# Reviewing a nanobody against a PepSY domain-containing protein

A tyrosine on a helix is the landmark of this site on the PepSY domain-containing protein from Eubacteriales. The starting nanobody both packs against it and hydrogen-bonds to it. All structures and effects on binding described here are computed, not measured.

Target sequence: MEKFFKAIEEKIRKSGYPGEVSGEEIYTEISDEAEDKEEGSYLFMKKQTDDIMFEYRVDILEDNINLATLTIYTAERKYFIDFDAE

Starting nanobody: QVQLQESGGGLVQPGGSLRLSCAASGFTVRDYNMYWVRQAPEKGLEWVSTIEKGEGGTYYKDSVKGRFTVSRDNAKNTLYLQMNSLKPEDAAQYYCATKMYDFNNIHKYRGQGTQVTVSS

Co-folded model of the target and the binder:
Amino acid sequence: MEKFFKAIEEKIRKSGYPGEVSGEEIYTEISDEAEDKEEGSYLFMKKQTDDIMFEYRVDILEDNINLATLTIYTAERKYFIDFDAE
Amino acid sequence: QVQLQESGGGLVQPGGSLRLSCAASGFTVRDYNMYWVRQAPEKGLEWVSTIEKGEGGTYYKDSVKGRFTVSRDNAKNTLYLQMNSLKPEDAAQYYCATKMYDFNNIHKYRGQGTQVTVSS
């Protein structure tokens, strides 16, 4: 369980994003947003601070929720993480 | 393989009690957050209760708080929902469920459910 949270965090860190992130909170947010949605692809926007916005692309299936990408918008630049890519 | 099997449903009068059981195999219930959800006819799934992994806490939907108690028996690898003071609005198919993470995927598992019917 915990090692998958850390793997998500490591992928985000490798993008160059310097901030702290919690894999558990990311999964919790995505799971909560998907709770009552039909199958499909969705974008979820979550404000982290006044200057930082997370954009999740999520594919929702009957028995699975796939976090496909995360785009992090900051005041200076954006960071893009493709979780389906190597 | 992960399997969940609910039992203990039935017909009760308003104010009655039932205890639901959820036998788990293929994983250890102590290691995962476990959930009870329910579905009334032509309604979506509704969260009822959570018991956190390990020595974590228990949580309840406001409308069942004080009446329902979630617990588990780690030796039997079984989750329970004690339902007291049952109301007609509690009638539903009850499922136990869990979520398992696999890098960028959240896999959802639930059993076949057990029916709770409340009639006057």
């Amino acid at each position: 369980m915990e090692k998958f949270f850390k793997a998500i965090e490591e992928k985000i860190r490798k993008s160059g994003y310097p901030g702290e992130v919690s894999g558990e909170e990311i999964y919790t947010e995505i799971s909560d947003e998907a709770e009552d949605k039909e199958e499909g692809s969705y974008l979820f926007m979550k404000k982290q601070t006044d200057d930082i916005m997370f954009e999740y692309r999520v594919d929702i299936l009957e028995d699975n929720i796939n976090l496909a990408t995360l785009t992090i918008y900051t005041a200076e630049r954006k960071y893009f993480i493709d979780f389906d890519a190597e | 393989q992960v399997q969940l099997q609910e039992s203990g449903g039935g017909l009760v009068q308003p104010g009655g009690s039932l205890r639901l059981s959820c036998a788990a195999s293929g994983f250890t219930v102590r290691d995962y957050n476990m959930y009870w959800v329910r579905q009334a006819p032509e309604k979506g799934l509704e969260w009822v209760s959570t018991i956190e992994k390990g020595e974590g806490g228990t949580y309840y939907k406001d409308s069942v708080k004080g009446r329902f108690t979630v617990s588990r028996d780690n030796a039997k690898n079984t989750l329970y929902l004690q339902m007291n003071s049952l109301k007609p609005e509690d009638a539903a198919q009850y499922y136990c469920a869990t979520k398992m993470y696999d890098f960028n995927n959240i896999h959802k598992y639930r059993g076949q459910g057990t029916q709770v019917t409340v009639s006057s």

Numbering is sequential along each chain and follows no antibody scheme. The binder's CDR3 loop supplies most of the starting interface. Its Tyr101 and Ile106 rest on that tyrosine, target Tyr27, while its Phe103 covers a patch formed by target Ala7, Ile8, Lys11 and Phe83. The binder backbone at 104, 106 and 108 pairs with the target backbone at Leu67, Ile65 and Asp63, respectively.

## 1. Positions 99 and 106

Replacing binder Lys99 with Arg and Ile106 with Thr lowers predicted affinity. Originally the lysine hydrogen-bonds to target Ser31, and the isoleucine lies against target Tyr27 and Ser31. The candidate has no reliable pose. The smaller, more polar threonine may cover the tyrosine poorly, but either replacement could be responsible.

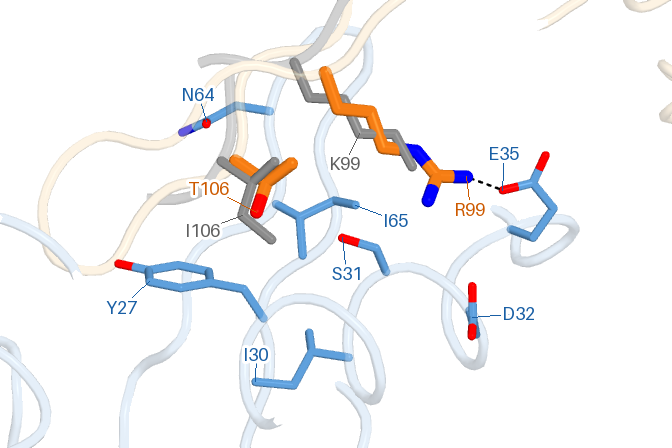
Ile106 to Thr and Lys99 to Arg near target Tyr27, Ser31 and Ile65, with old side chains gray, new ones orange and target residues blue. The close-ups each come from a single predicted structure, whose polar contacts are dashed; only those that persist from model to model count as bonds in the text.

## 2. Position 103

With binder Phe103 changed to Glu, the candidate ranks lower than the start. The ring that covered target Ala7, Ile8, Lys11 and Phe83 is gone, and the binder cannot be placed with confidence. A carboxylate probably suits this largely nonpolar patch poorly, despite the lysine.

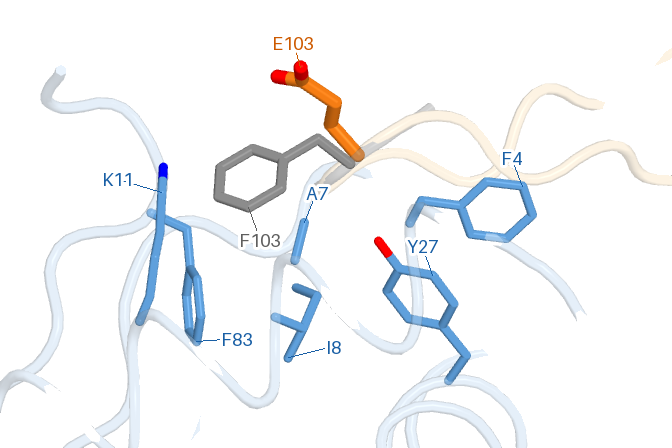
Phe103 to Glu beside target Ala7, Ile8, Lys11 and Phe83.

## 3. Positions 99, 101 and 108

Binder Lys99 to Val, Tyr101 to Phe and Lys108 to Glu together make predicted affinity fall sharply. No dependable pose emerges. Valine cannot keep the hydrogen bond to target Ser31, and glutamate puts an acid where lysine lay against target Asp63, possibly causing repulsion. The effect of losing the hydroxyl at binder 101 cannot be separated from these.

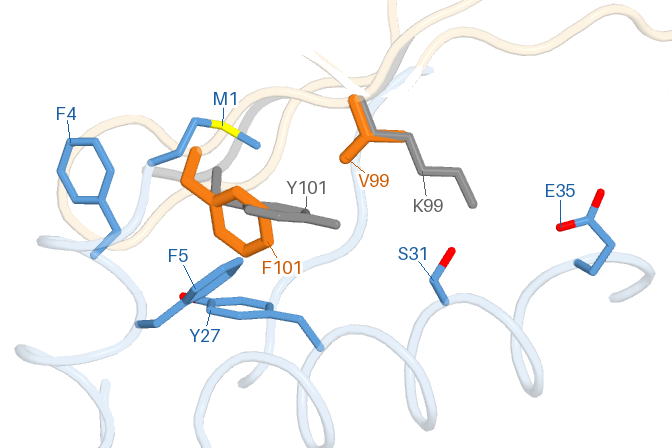
Tyr101 to Phe and Lys99 to Val, laid onto the earlier design's pose, near target Phe5, Tyr27 and Ser31.

## 4. Positions 32, 103 and 108

The binder replacements Tyr32 to Leu, Phe103 to Ile and Lys108 to His are predicted to diminish binding. They remove the CDR1 ring touching target Met1, the ring on the nonpolar patch, and the long chain along target Asp63 and Ile65. Lost packing is plausible, though the new arrangement is too uncertain to read.

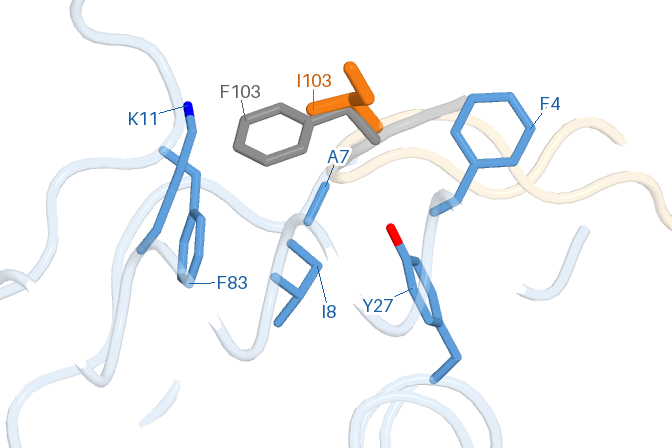
Phe103 to Ile among target Ala7, Ile8, Lys11 and Phe83.

## 5. Positions 101 and 104

A candidate with binder Tyr101 to Leu and Asn104 to Leu ranks far lower. The tyrosine had nestled against target Met1, Phe5 and Tyr27, while the asparagine side chain hydrogen-bonded to target Asp84 and the Leu67 backbone. Leucine offers neither an aromatic face nor a polar group, but without a trustworthy pose the blame is unassigned.

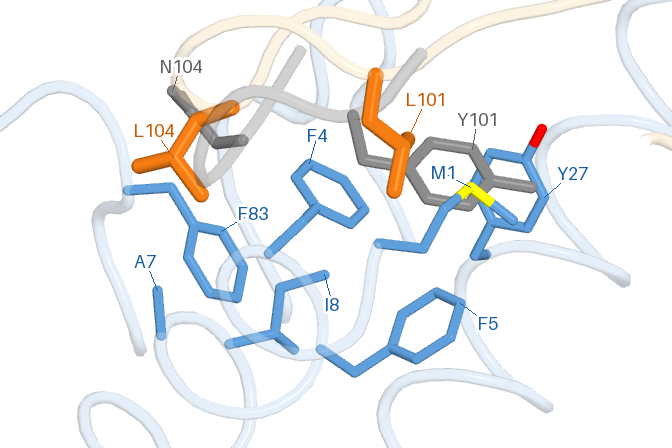
Asn104 to Leu and Tyr101 to Leu near target Phe5, Tyr27 and Phe83.

## 6. Positions 104 and 106

Changing binder Asn104 to Arg and Ile106 to Met lowers predicted affinity, so the start remains the best design so far. Both positions pair with the target strand, at Leu67 and Ile65. Longer, more flexible side chains might disturb that fit, although their placement is unresolved.

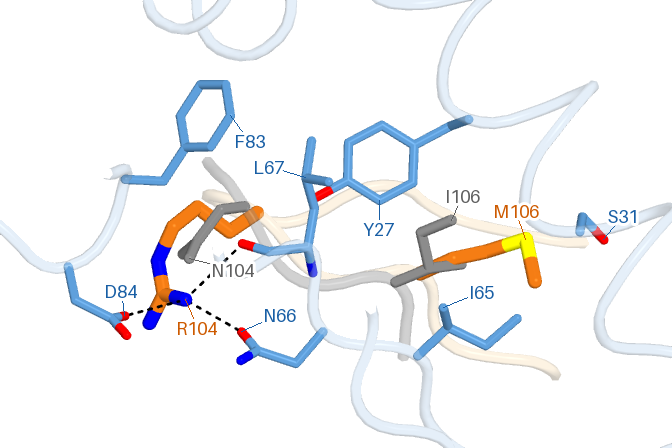
Asn104 to Arg and Ile106 to Met by target Tyr27, Ile65, Leu67 and Asp84.

## 7. Position 102

Binder Asp102 to Glu is predicted to boost binding and is carried forward. Aspartate only grazed target Phe4. Now the backbone hydrogen bond to target Tyr27 comes from binder 102 instead of 103, and binder Phe103 reaches target Phe4, while binder Asn105 loses target Asn66. The gain may reflect a resettled loop, since the new carboxylate has no evident partner.

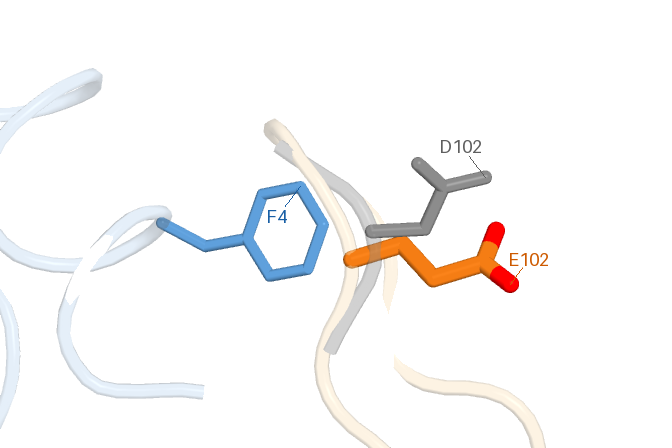
Asp102 to Glu next to target Phe4.

## 8. Positions 104, 105 and 107

With binder Asn104 to Phe, Asn105 to Ser and His107 to Arg, the candidate ranks higher and becomes the best design so far. Position 104 gives up its side-chain hydrogen bonds but keeps its backbone pairing with target Leu67, and its ring covers target Ala7, Ile8, Lys11 and Phe83. Binder Phe103 leaves target Ile8 and picks up target Lys3.

The serine hydrogen-bonds to target Asn64, as its predecessor did, and adds target Asn66 and the Ile65 backbone. The arginine rests on target Asp63 and bonds to target Asn64, both of which histidine scarcely reached. Nonpolar burial and better polar contacts may each contribute.

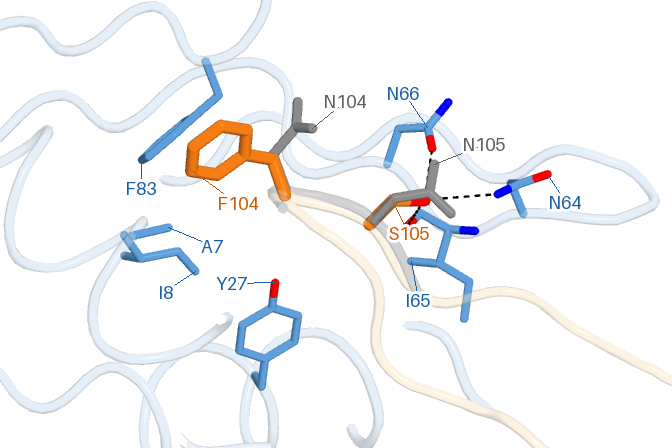
Asn104 to Phe and Asn105 to Ser with target Ile8, Asn64, Asn66 and Phe83.

## 9. Positions 52 and 99

Binder Glu52 to Lys and Lys99 to Arg raise predicted affinity, and both are kept. In CDR2, a glutamate with no lasting contact becomes a lysine that forms a salt bridge with target Asp32, a natural match for this acidic helix. At 99, the hydrogen bond to target Ser31 moves to that residue's backbone, and the arginine also leans on target Ile65. Binder Tyr35 and framework Trp47 now engage target Glu35. This broader interface may outweigh the packing lost at target Ile30 and between binder Arg107 and target Asp63.

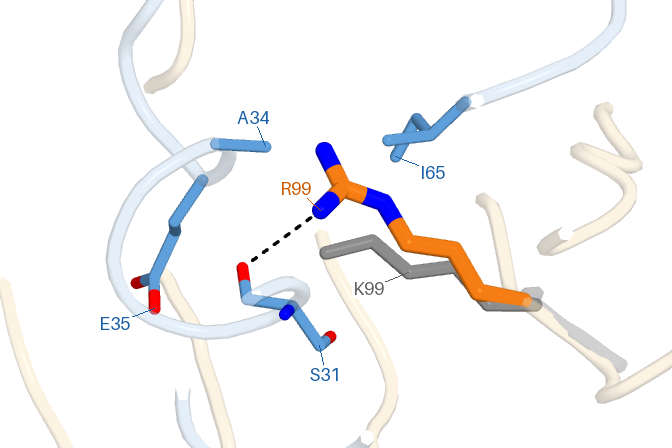
Lys99 to Arg near target Ser31, Glu35 and Ile65.

## 10. Position 101

Binder Tyr101 to Phe leaves predicted affinity about level and is not adopted. Either ring contacts target Phe5 and Tyr27, with phenylalanine touching target Met1 in place of Phe4. The hydroxyl appears dispensable.

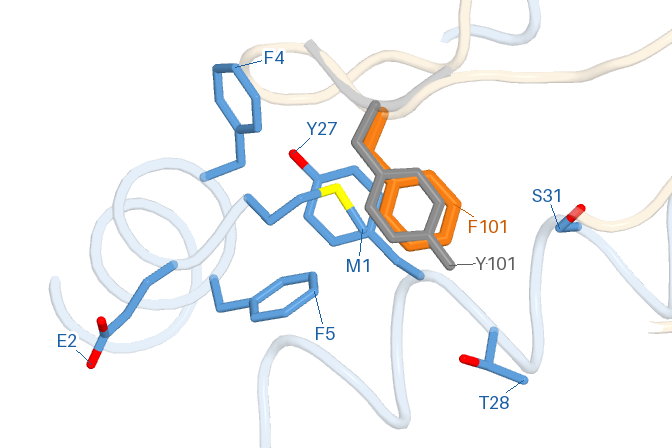
Tyr101 to Phe among target Met1, Phe4, Phe5 and Tyr27.

## 11. Positions 35 and 101

When binder Tyr35 goes to Gln and Tyr101 to Leu, predicted affinity falls steeply. One lost ring lay on target Glu35, the other among target Phe4, Phe5 and Tyr27, and no credible pose remains. Both candidates with leucine at 101 fare badly, suggesting a preference for an aromatic ring, though neither isolates that replacement.

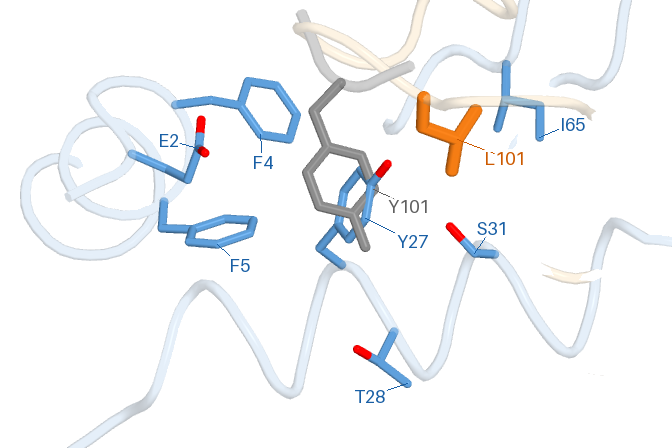
Tyr101 to Leu beside target Phe4, Phe5 and Tyr27.

## 12. Position 103

Binder Phe103 to Arg ranks about the same as the best design so far, which stands. Arginine keeps the contact with target Phe4 but not Lys3 or Ala7, and binder Tyr101 slips off target Phe4. Position 103 may be more tolerant now that binder Phe104 fills the nonpolar patch.

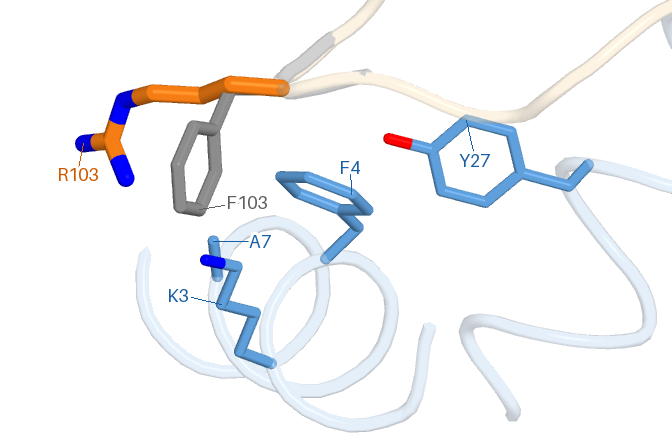
Phe103 to Arg near target Lys3, Phe4 and Ala7.

## 13. Positions 103 and 105

Pairing binder Phe103 to Ile with Ser105 to Ile makes little difference to predicted binding, and neither is kept. Ile103 still touches target Phe4 and Ala7. Ile105 trades serine's hydrogen bonds for packing on target Asn64, while binder Ile106 gains target Leu67, perhaps compensating.

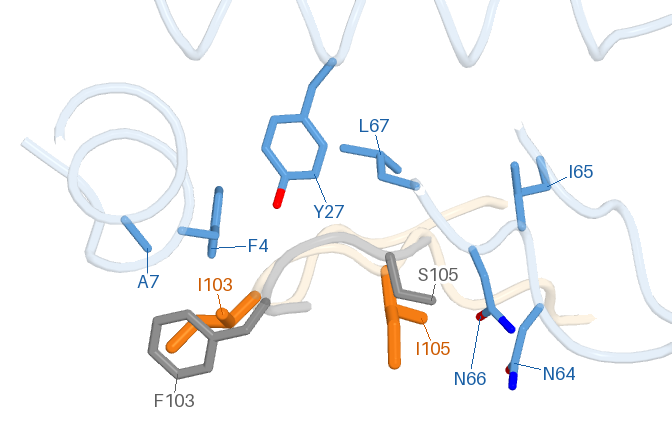
Ser105 to Ile and Phe103 to Ile with target Phe4, Ala7, Asn64 and Asn66.

## 14. Positions 33 and 101

Binder Asn33 to Asp with Tyr101 to Phe ranks higher, and both enter the best design so far. The phenylalanine again meets target Met1, Phe5 and Tyr27. Since it was neutral alone, the gain seems to need the CDR1 aspartate, by itself or in combination. The contacts do not explain why: asparagine had no steady partner, and aspartate sits near the like charge of target Asp32.

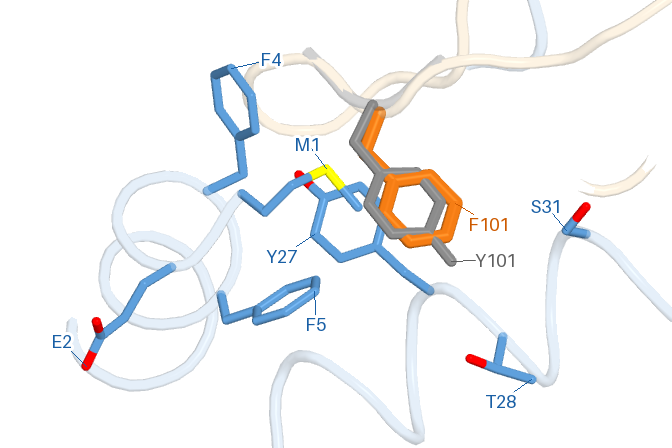
Tyr101 to Phe against target Met1, Phe5 and Tyr27.

## 15. Positions 99, 104 and 105

Binder Arg99 to Ser, Phe104 to Asn and Ser105 to Asn are predicted to diminish binding greatly. The short serine loses target Ser31 and Ile65. Asn104 regains a hydrogen bond to target Asp84 but leaves target Ala7, Ile8 and Lys11, and Asn105 merely rests on target Asn64. Although binder Phe103 returns to target Ile8, binder Tyr35 and Trp47 stop packing on target Glu35, suggesting a wider loosening.

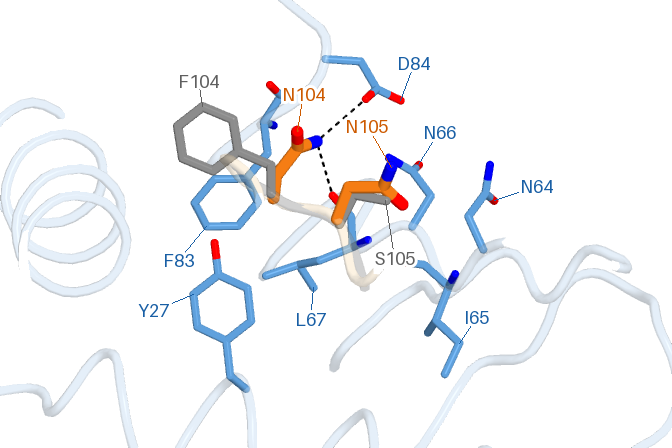
Phe104 to Asn and Ser105 to Asn near target Asn64, Leu67, Phe83 and Asp84.

## 16. Positions 104 and 106

Taking binder Phe104 to Ser and Ile106 to Thr gives a candidate that ranks far lower. Small hydroxyl-bearing side chains replace the ring on the nonpolar patch and the isoleucine against target Tyr27, Ser31 and Ile65. The pose is uncertain, but lost hydrophobic burial is a likely cause.

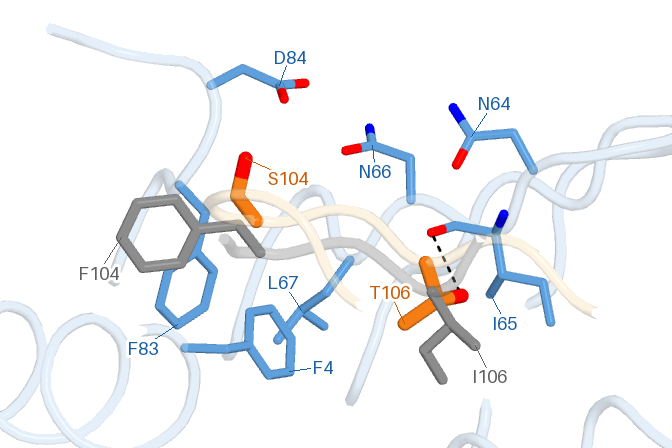
Phe104 to Ser and Ile106 to Thr by target Ile65, Leu67 and Phe83.

## 17. Position 105

Alone, binder Ser105 to Asn leaves predicted affinity essentially unchanged, so serine stays. Asparagine keeps a hydrogen bond to target Asn64 but loses those to target Asn66 and the Ile65 backbone, while the backbone of binder Phe104 picks up target Asn66. This points to the replacements at 99 and 104, singly or together, as the trouble in candidate 15.

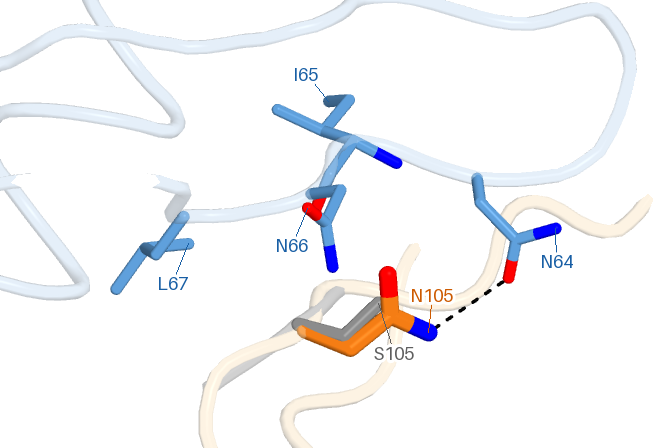
Ser105 to Asn alongside target Asn64, Ile65 and Asn66.

## 18. Positions 52 and 108

With binder Lys52 to Glu and Lys108 to Tyr, predicted affinity falls a long way. The first turns the salt-bridge partner of target Asp32 into a like charge. The second removes a side chain that runs along target Glu62 through Ile65 and hydrogen-bonds to the target Leu61 backbone. No firm pose results, but losing positive charge beside acidic surfaces plausibly hurts.

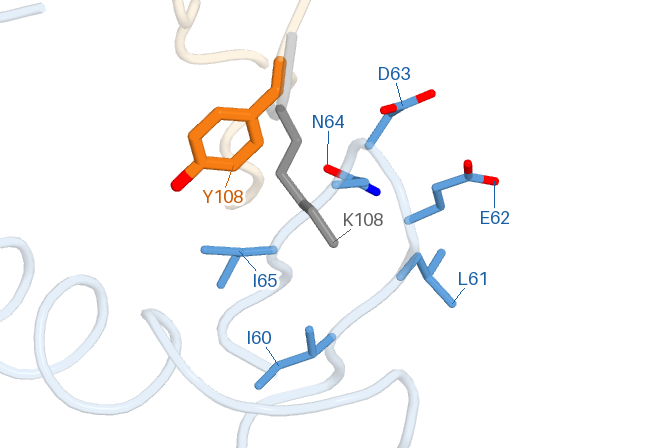
Lys108 to Tyr near target Leu61, Glu62, Asp63 and Ile65.

## The best design and what the target wants

Candidate 14 is the best overall, ranking far higher than the start with a confidently predicted interface. It carries Asn33 to Asp, Glu52 to Lys, Lys99 to Arg, Tyr101 to Phe, Asp102 to Glu, Asn104 to Phe, Asn105 to Ser and His107 to Arg.

Final nanobody: QVQLQESGGGLVQPGGSLRLSCAASGFTVRDYDMYWVRQAPEKGLEWVSTIKKGEGGTYYKDSVKGRFTVSRDNAKNTLYLQMNSLKPEDAAQYYCATRMFEFFSIRKYRGQGTQVTVSS

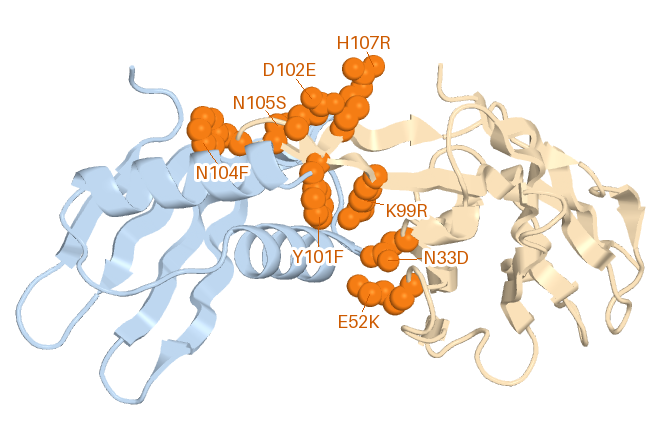
The whole final complex, with the target pale blue, the binder pale orange and side chains that differ from the start as orange spheres.

The predictions favor a CDR3 that pairs its backbone with target Asp63, Ile65 and Leu67 and sets hydrophobic side chains around target Tyr27. In the binder, that means Phe or Tyr at 101, Phe at 104 for the nonpolar patch, and Ile at 106, with Glu preferred over Asp at 102. They also favor long, basic binder residues: Lys52 facing target Asp32, Arg99 reaching target Ser31 and Ile65, and Lys108 along target Glu62 and Asp63. Binder Tyr35 and Trp47 extend the interface over target Glu35, while binder Asp33 appears helpful for unclear reasons.

With Phe104 in place, binder positions 103 and 105 tolerate the alternatives tried. The predictions disfavor leucine at 101, small polar residues at 104 and 106, short side chains at 99, and acids at 52 or 108. These warnings come from combined replacements, so the weight of each position remains an inference.